# A nanobody against a bacterial YdeI/OmpD-associated protein

The starting design is a nanobody (VHH) with no reliably predicted position on its target, a bacterial protein of the YdeI/OmpD-associated family. All structures here, like every gain, loss and neutral effect, are estimated by computation rather than measured.

Target sequence: MASTNRRDKNGRLKRKPVEMTPDIKQALESAGLRADFDHRPPHQRNEYVAWVTRADHPDIRAKRLNQMLDELGKGGLYMRADDPASRK

Starting nanobody: QLQLVESGGGLVQAGGSMRLSCAASGFTYIKLMGWHRQAPGKQRELVAKILGGRISLDDSVKGRFTISRDNTKNTVYLQMNSLKVEDTAVYYCAALEQTPTAFPAYWGQGTQVTVSS

Structure prediction before any mutation:
Amino acid sequence: MASTNRRDKNGRLKRKPVEMTPDIKQALESAGLRADFDHRPPHQRNEYVAWVTRADHPDIRAKRLNQMLDELGKGGLYMRADDPASRK
Amino acid sequence: QLQLVESGGGLVQAGGSMRLSCAASGFTYIKLMGWHRQAPGKQRELVAKILGGRISLDDSVKGRFTISRDNTKNTVYLQMNSLKVEDTAVYYCAALEQTPTAFPAYWGQGTQVTVSS
């Protein structure tokens, strides 16, 4: 079915979620947090990546990535709010 | 220059113990240090890490392995007890640096741990 493929059988391009950038991917994998990230609901994964990548300056980007890594590591948090489903 | 140097590997009998060390030099601030391993024919997997003082261990090693960090020496240790043949792997130290603008990752050269039955 067409929802997960980038081009449906009619040849149209689909909207894409924000793609994970190499720096986010490398940080998650090096920190051993890739599984923690993958187990988050799709809306959280998309919002984390969008939030990090839309930072206008590298220092803001690094702070956002830092917060994401900390929340994934601790569990039970999403954007500084309680997230009971990810409690460890 | 930035370096991670593992030491302490070798051959050990099943049921035995071994301690790995990883010394980090040249880093300004290390956000995370940890241990990964790669067994023959398998992908590298996380064994243990310390992130912001929080310890995480893979389920397969809980109760048998301990991780600790000496922040004054930027050194992380992996104490491995009750070793099993399945623990045989190359063990890699990993560090995630935190700079004002990036989180570069660094890996050691690896140290072989062989557990004989």

Residues are numbered sequentially along each chain, without an antibody numbering scheme. The nanobody's three variable loops are called CDR1, CDR2 and CDR3. Each mutant is made from the best design so far and compared with it, and a swap is carried forward only if the mutant ranks higher.

## The CDR3 loop

Leu96Met replaces a branched side chain near the beginning of the binder's CDR3 with a longer, more flexible one that is also nonpolar. The leucine has no assignable partners on the target. The mutant ranks lower than the starting design. Its placement is uncertain too, so contacts offer no explanation, but nonpolar character alone seems insufficient here.

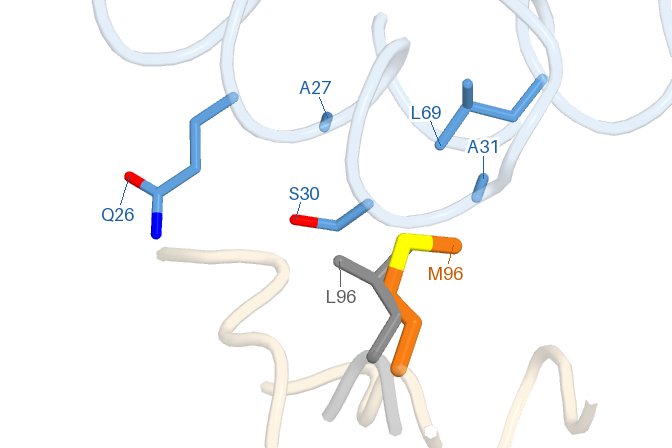
Leu96Met, with the old side chain in gray, the new one in orange, and target residues Gln26, Ala27, Ser30, Ala31 and Leu69 in blue. These views use one predicted model apiece and draw its polar contacts as dashes; the text goes by what most predictions agree on, which may be fewer bonds.

Further along the loop, Phe103Asp exchanges an aromatic ring, whose contacts are undefined, for a short acidic group. The swap is predicted to be deleterious. No dependable binding geometry emerges, though losing a large nonpolar surface and adding a charge that prefers water could both contribute.

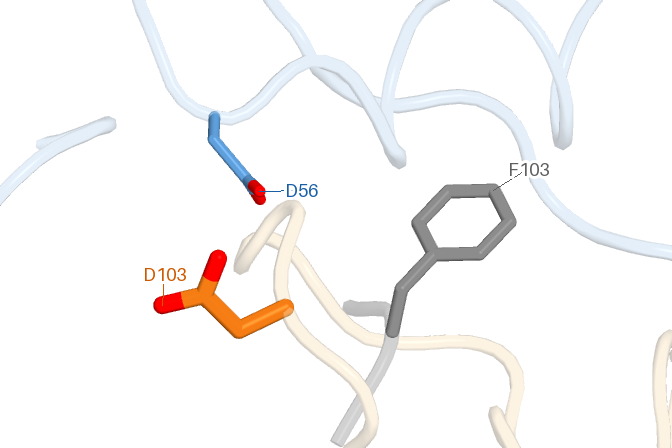
Phe103Asp beside target Asp56, with the old binder laid onto the new pose.

Thr101Tyr keeps a hydroxyl group in the middle of CDR3 but mounts it on a large ring. What the threonine touches is unknown. The effect is predicted to be neutral, and threonine is retained. The tyrosine has no clear partner either, and the tolerance of its bulk suggests that this position is not tightly enclosed.

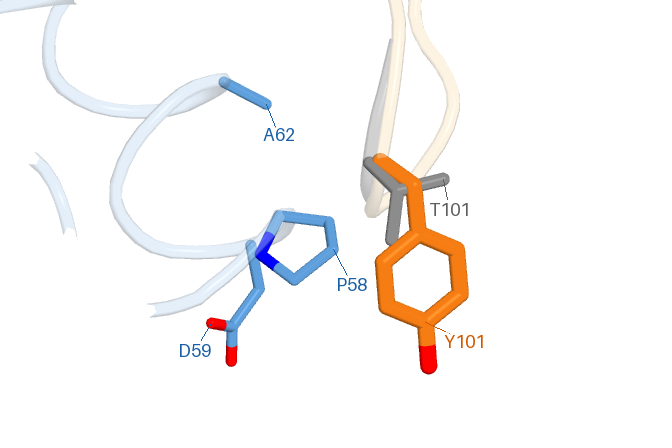
Thr101Tyr with target residues Pro58, Asp59 and Ala62.

Phe103Trp enlarges the binder's phenyl ring, of uncertain surroundings, into an indole that can also donate a hydrogen bond. This mutant is predicted to bind more weakly. Its contacts cannot be assigned, but aromatic character is evidently not enough, and the indole may be too bulky.

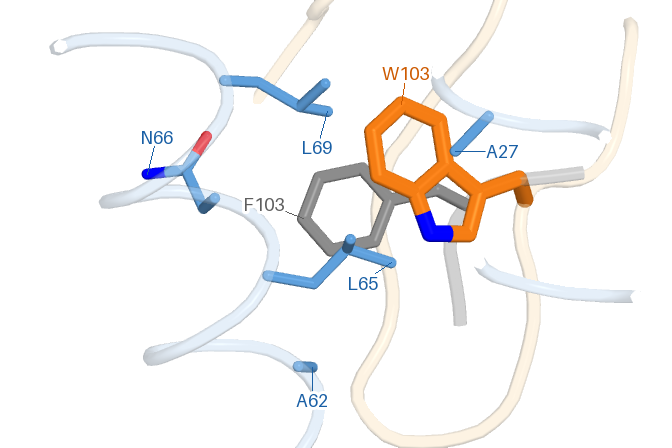
Phe103Trp among target residues Ala27, Ala62, Leu65, Asn66 and Leu69.

Leu96Tyr puts a rigid ring with a polar tip in place of the CDR3 leucine, which has no established contacts. The design ranks lower and still lacks a settled position. Taken with the methionine result, this hints that position 96 is sensitive to side-chain shape.

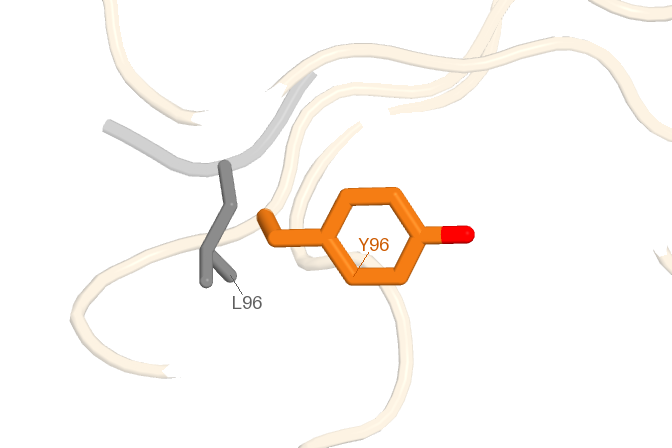
Leu96Tyr, with the old binder superimposed on the new pose and no target residue near enough to draw.

Gln98Ser shortens a polar CDR3 side chain whose partners are unresolved in the starting design. The change is predicted to be deleterious. The serine cannot be located against the target either. One plausible reason for the loss is reach, since a glutamine amide can form hydrogen bonds farther from the backbone than a serine hydroxyl can.

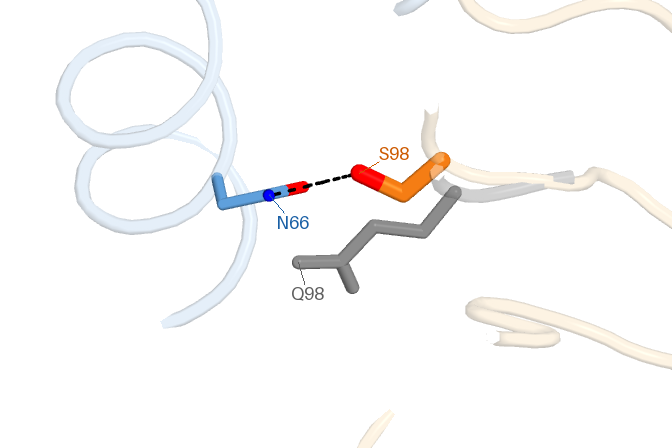
Gln98Ser and target residue Asn66.

## CDR1 and the neighboring CDR3 loop

In the binder's CDR1, Lys31Leu removes a positive charge while keeping a substantial hydrocarbon side chain. The starting model does not establish what the lysine meets. The mutant is predicted to bind more weakly, again without a trustworthy orientation. The amino group may be what matters, because leucine can reproduce neither its salt bridges nor its hydrogen bonds.

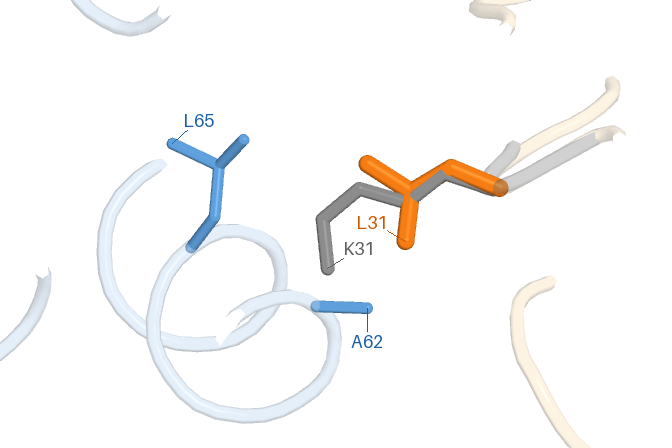
Lys31Leu near target Ala62 and Leu65, with the old binder overlaid on the new pose.

Thr101Arg brings a long, positively charged side chain to CDR3, in place of a threonine with no known partner. It ranks lower than the best design so far, and the arginine's contacts are undetermined. Because tyrosine is tolerated here, charge or flexibility is a likelier cause than size alone.

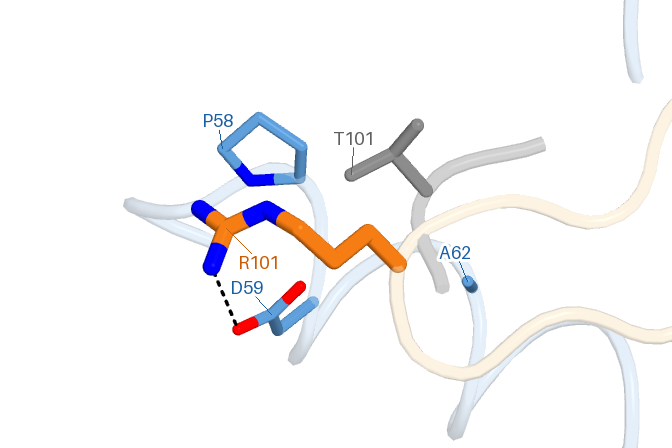
Thr101Arg alongside target residues Pro58, Asp59 and Ala62.

Phe103Ser trades the CDR3 phenyl ring, still without defined neighbors, for a small, uncharged polar group. The swap is predicted to be deleterious, and the binding geometry stays unclear. Since serine and aspartate both rank below phenylalanine, lost nonpolar surface is a simpler explanation than charge.

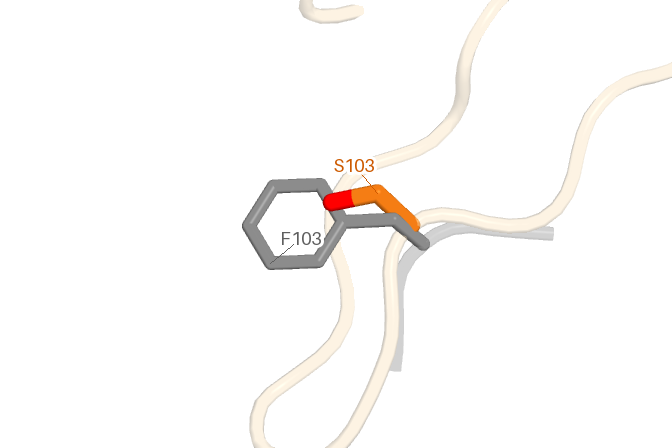
Phe103Ser, with the old binder laid onto the new pose and no target residue within drawing range.

Next door, Ala102Leu extends a methyl group of unknown contacts into a branched nonpolar side chain. This mutant ranks lower. No reliable contacts account for the result, although a larger residue might crowd the loop or alter its conformation.

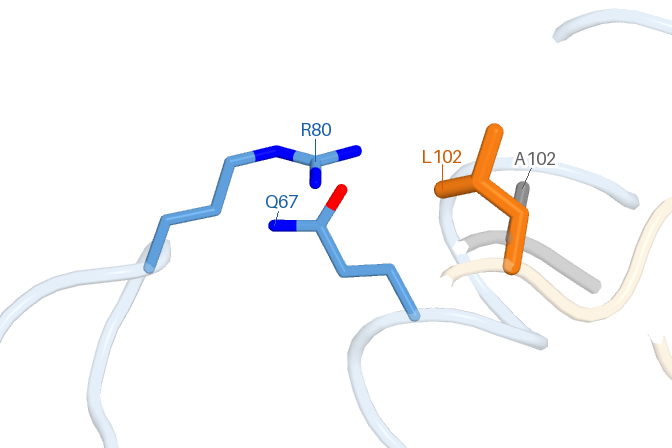
Ala102Leu near target Gln67 and Arg80, with the old binder superimposed on the new pose.

Leu96Ile keeps the size of the binder's leucine, whose partners remain unassigned, and moves its branch point closer to the backbone. The design is predicted to bind more weakly and cannot be placed with confidence. Methionine, tyrosine and isoleucine all fall below leucine, which suggests that its exact shape matters, either against the target or within the nanobody.

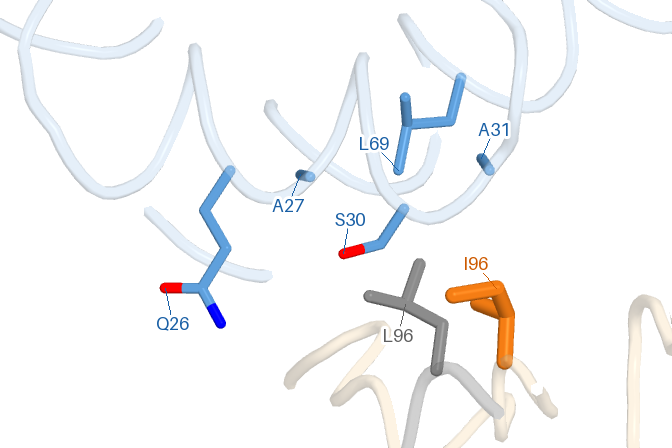
Leu96Ile with target residues Gln26, Ala27, Ser30, Ala31 and Leu69.

## CDR2 and the middle of CDR3

Arg54Ser removes both length and positive charge from a CDR2 residue with no dependable contacts in the starting model. The effect is predicted to be neutral, so arginine stays. The mutant's orientation is also unresolved, but the result implies that the arginine's charge brings little net benefit.

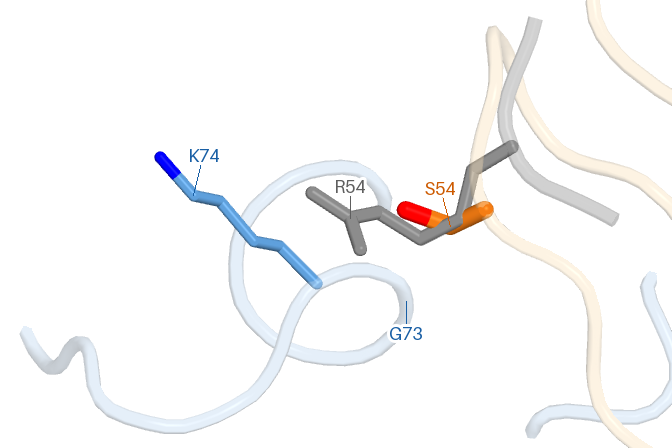
Arg54Ser beside target residues Gly73 and Lys74.

Lys49Leu makes the beginning of CDR2 nonpolar, replacing a lysine whose interactions are likewise uncertain. The mutant ranks lower, and no partners can be named for the leucine. The position may need a long side chain that donates hydrogen bonds.

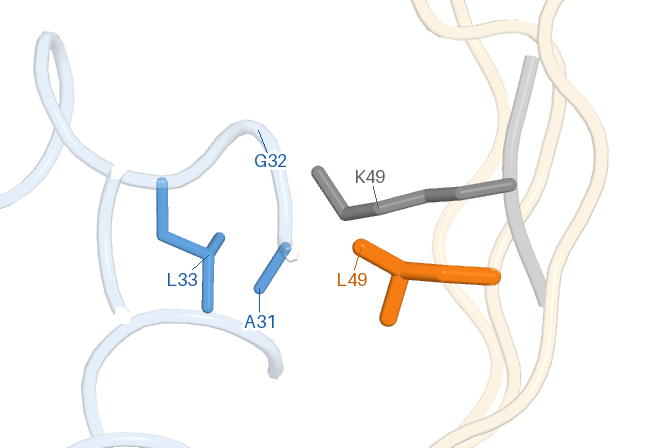
Lys49Leu with target residues Ala31, Gly32 and Leu33.

In CDR3, Pro100Arg replaces a backbone-restraining proline, of undefined contacts, with a flexible, positively charged residue. The design ranks about level with the best so far, and the swap is not kept. This mutant does have an interpretable pose, in which Arg100 lies against target Asp59 and forms a salt bridge with it. The attraction may be offset by the cost of stripping water from the charges, or by a looser loop once the proline is gone.

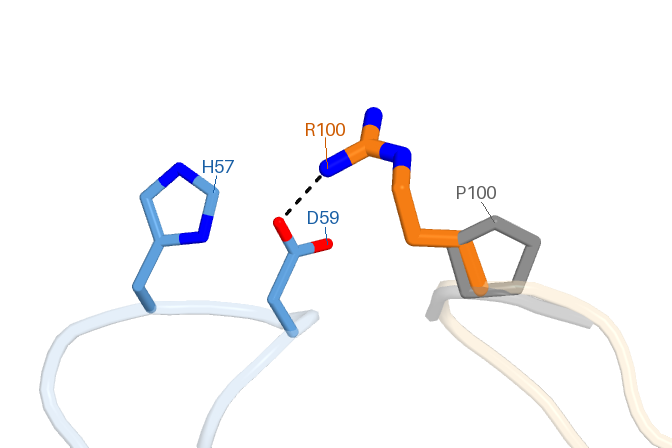
Pro100Arg with target residues His57 and Asp59.

Arg54Leu substitutes a branched hydrocarbon for the CDR2 arginine, whose neighbors on the target are still unsettled. It is predicted to be deleterious and yields no reliable placement. Serine removes the same charge without penalty, so the likely difficulty lies with leucine itself, perhaps as a greasy group in surroundings that favor polar ones.

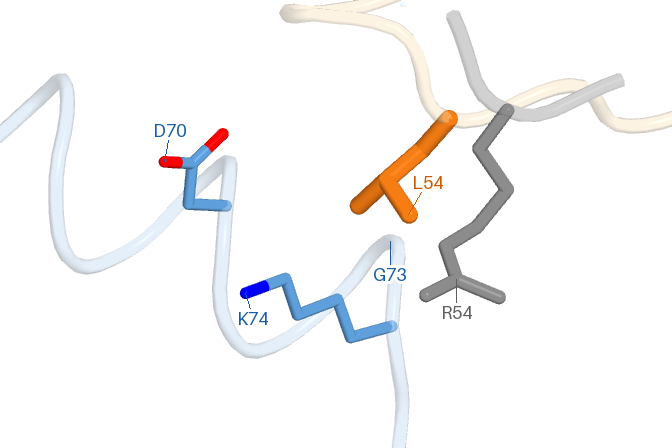
Arg54Leu near target residues Asp70, Gly73 and Lys74.

## Nonpolar side chains of CDR1 and CDR3

Leu32Met exchanges a CDR1 leucine, with no assignable contacts, for an unbranched, sulfur-containing side chain of similar volume. The mutant ranks far higher than the starting design and becomes the best design so far. The nanobody now has a well-defined position, with Met32 resting against target Ser30 and Ala31 at the end of a helix.

These small target residues leave the helix backbone accessible, and a flexible methionine may follow that surface more closely than a forked leucine can. The same exchange is predicted to be deleterious at binder position 96, so the gain probably reflects local fit rather than a general advantage of methionine.

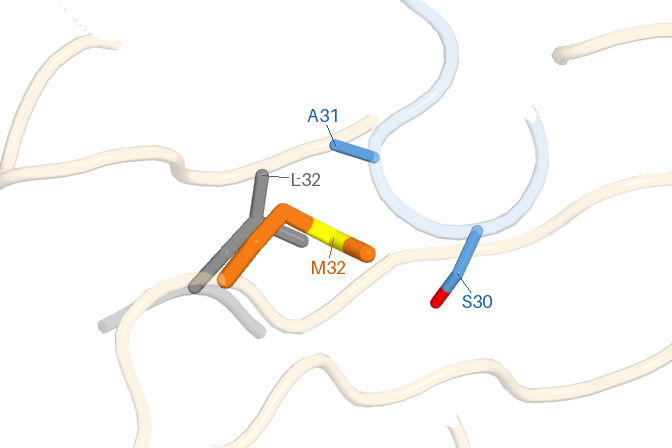
Leu32Met with target residues Ser30 and Ala31.

Phe103Ile, made with Met32 in place, replaces the flat CDR3 ring with a smaller, branched aliphatic group. In this background the phenylalanine lies along one face of a target helix, touching Ala62, Leu65, Asn66 and Leu69. The modelled interface improves, and the swap is carried forward. Ile103 gives up target Ala62 but stays against Leu65, Asn66 and Leu69.

Contacts also shift elsewhere. Binder Lys31 gains packing against target Asn66, and binder Leu96 against target Ser30. Meanwhile, binder Lys49 loses its hydrogen bond to the backbone of target Gly32, and binder Leu51 parts from target Leu33. Isoleucine may preserve the useful nonpolar contact while letting CDR1 and CDR3 settle closer. That reading fits the lower ranks of bulky tryptophan and of polar serine and aspartate, although those mutants lack Met32.

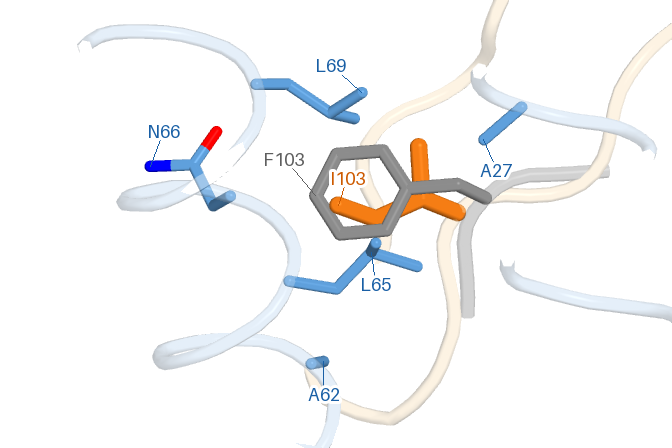
Phe103Ile among target residues Ala27, Ala62, Leu65, Asn66 and Leu69.

## The whole interface

The best design of the series carries Leu32Met and Phe103Ile. It ranks far above the start, and its interface is predicted with confidence.

Final nanobody: QLQLVESGGGLVQAGGSMRLSCAASGFTYIKMMGWHRQAPGKQRELVAKILGGRISLDDSVKGRFTISRDNTKNTVYLQMNSLKVEDTAVYYCAALEQTPTAIPAYWGQGTQVTVSS

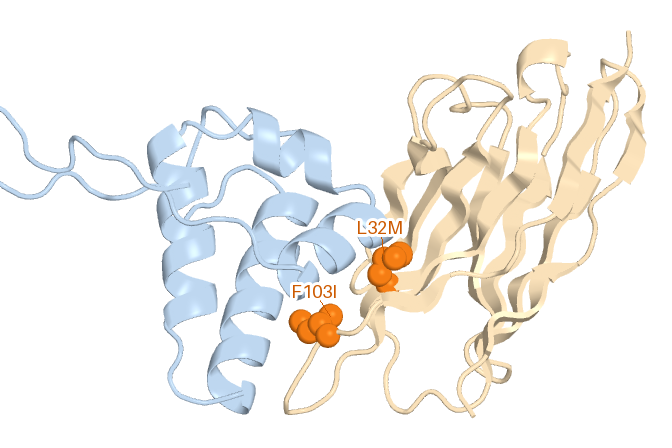
The final complex, with the target in pale blue, the binder in pale orange, and the changed side chains Met32 and Ile103 as orange spheres.

The predictions favor a binder that spans two helical stretches of the target. On the first, from Gln26 to Leu33, target Ser30 is the focus. Binder Met32, Leu96 and framework Trp107 pack around it, framework His36 hydrogen-bonds to its backbone, and the backbone of binder Ala95 also forms a hydrogen bond with it. Nearby, binder Lys49 hydrogen-bonds to the backbone of target Ala31. The favored side chains here are flexible methionine at binder position 32, leucine at 96 and lysine at 49.

On the second stretch, from Pro58 to Lys74, target Leu65 and Leu69 are best met by a medium-sized nonpolar residue at binder position 103. Long polar side chains complete this patch: binder Lys31 and Gln98 both hydrogen-bond to target Asn66, and Lys31 forms a salt bridge with target Asp70. These contacts offer a likely reason why Lys31Leu and Gln98Ser rank lower.

The edges appear more permissive, judging from swaps in the starting design. Binder position 101, which touches target Pro58 in the final model, accepts tyrosine. Binder position 54 accepts serine, perhaps because the arginine's packing against target Lys74 is offset by repulsion between like charges. A salt bridge from position 100 to target Asp59 brings no predicted gain.

The predictions disfavor leucine in place of the binder's basic residues at 31, 49 and 54 or its alanine at 102, arginine at 101, and small polar or oversized residues at 103. Above all, they favor closely fitting nonpolar side chains at 32, 96 and 103, with the surrounding polar contacts preserved.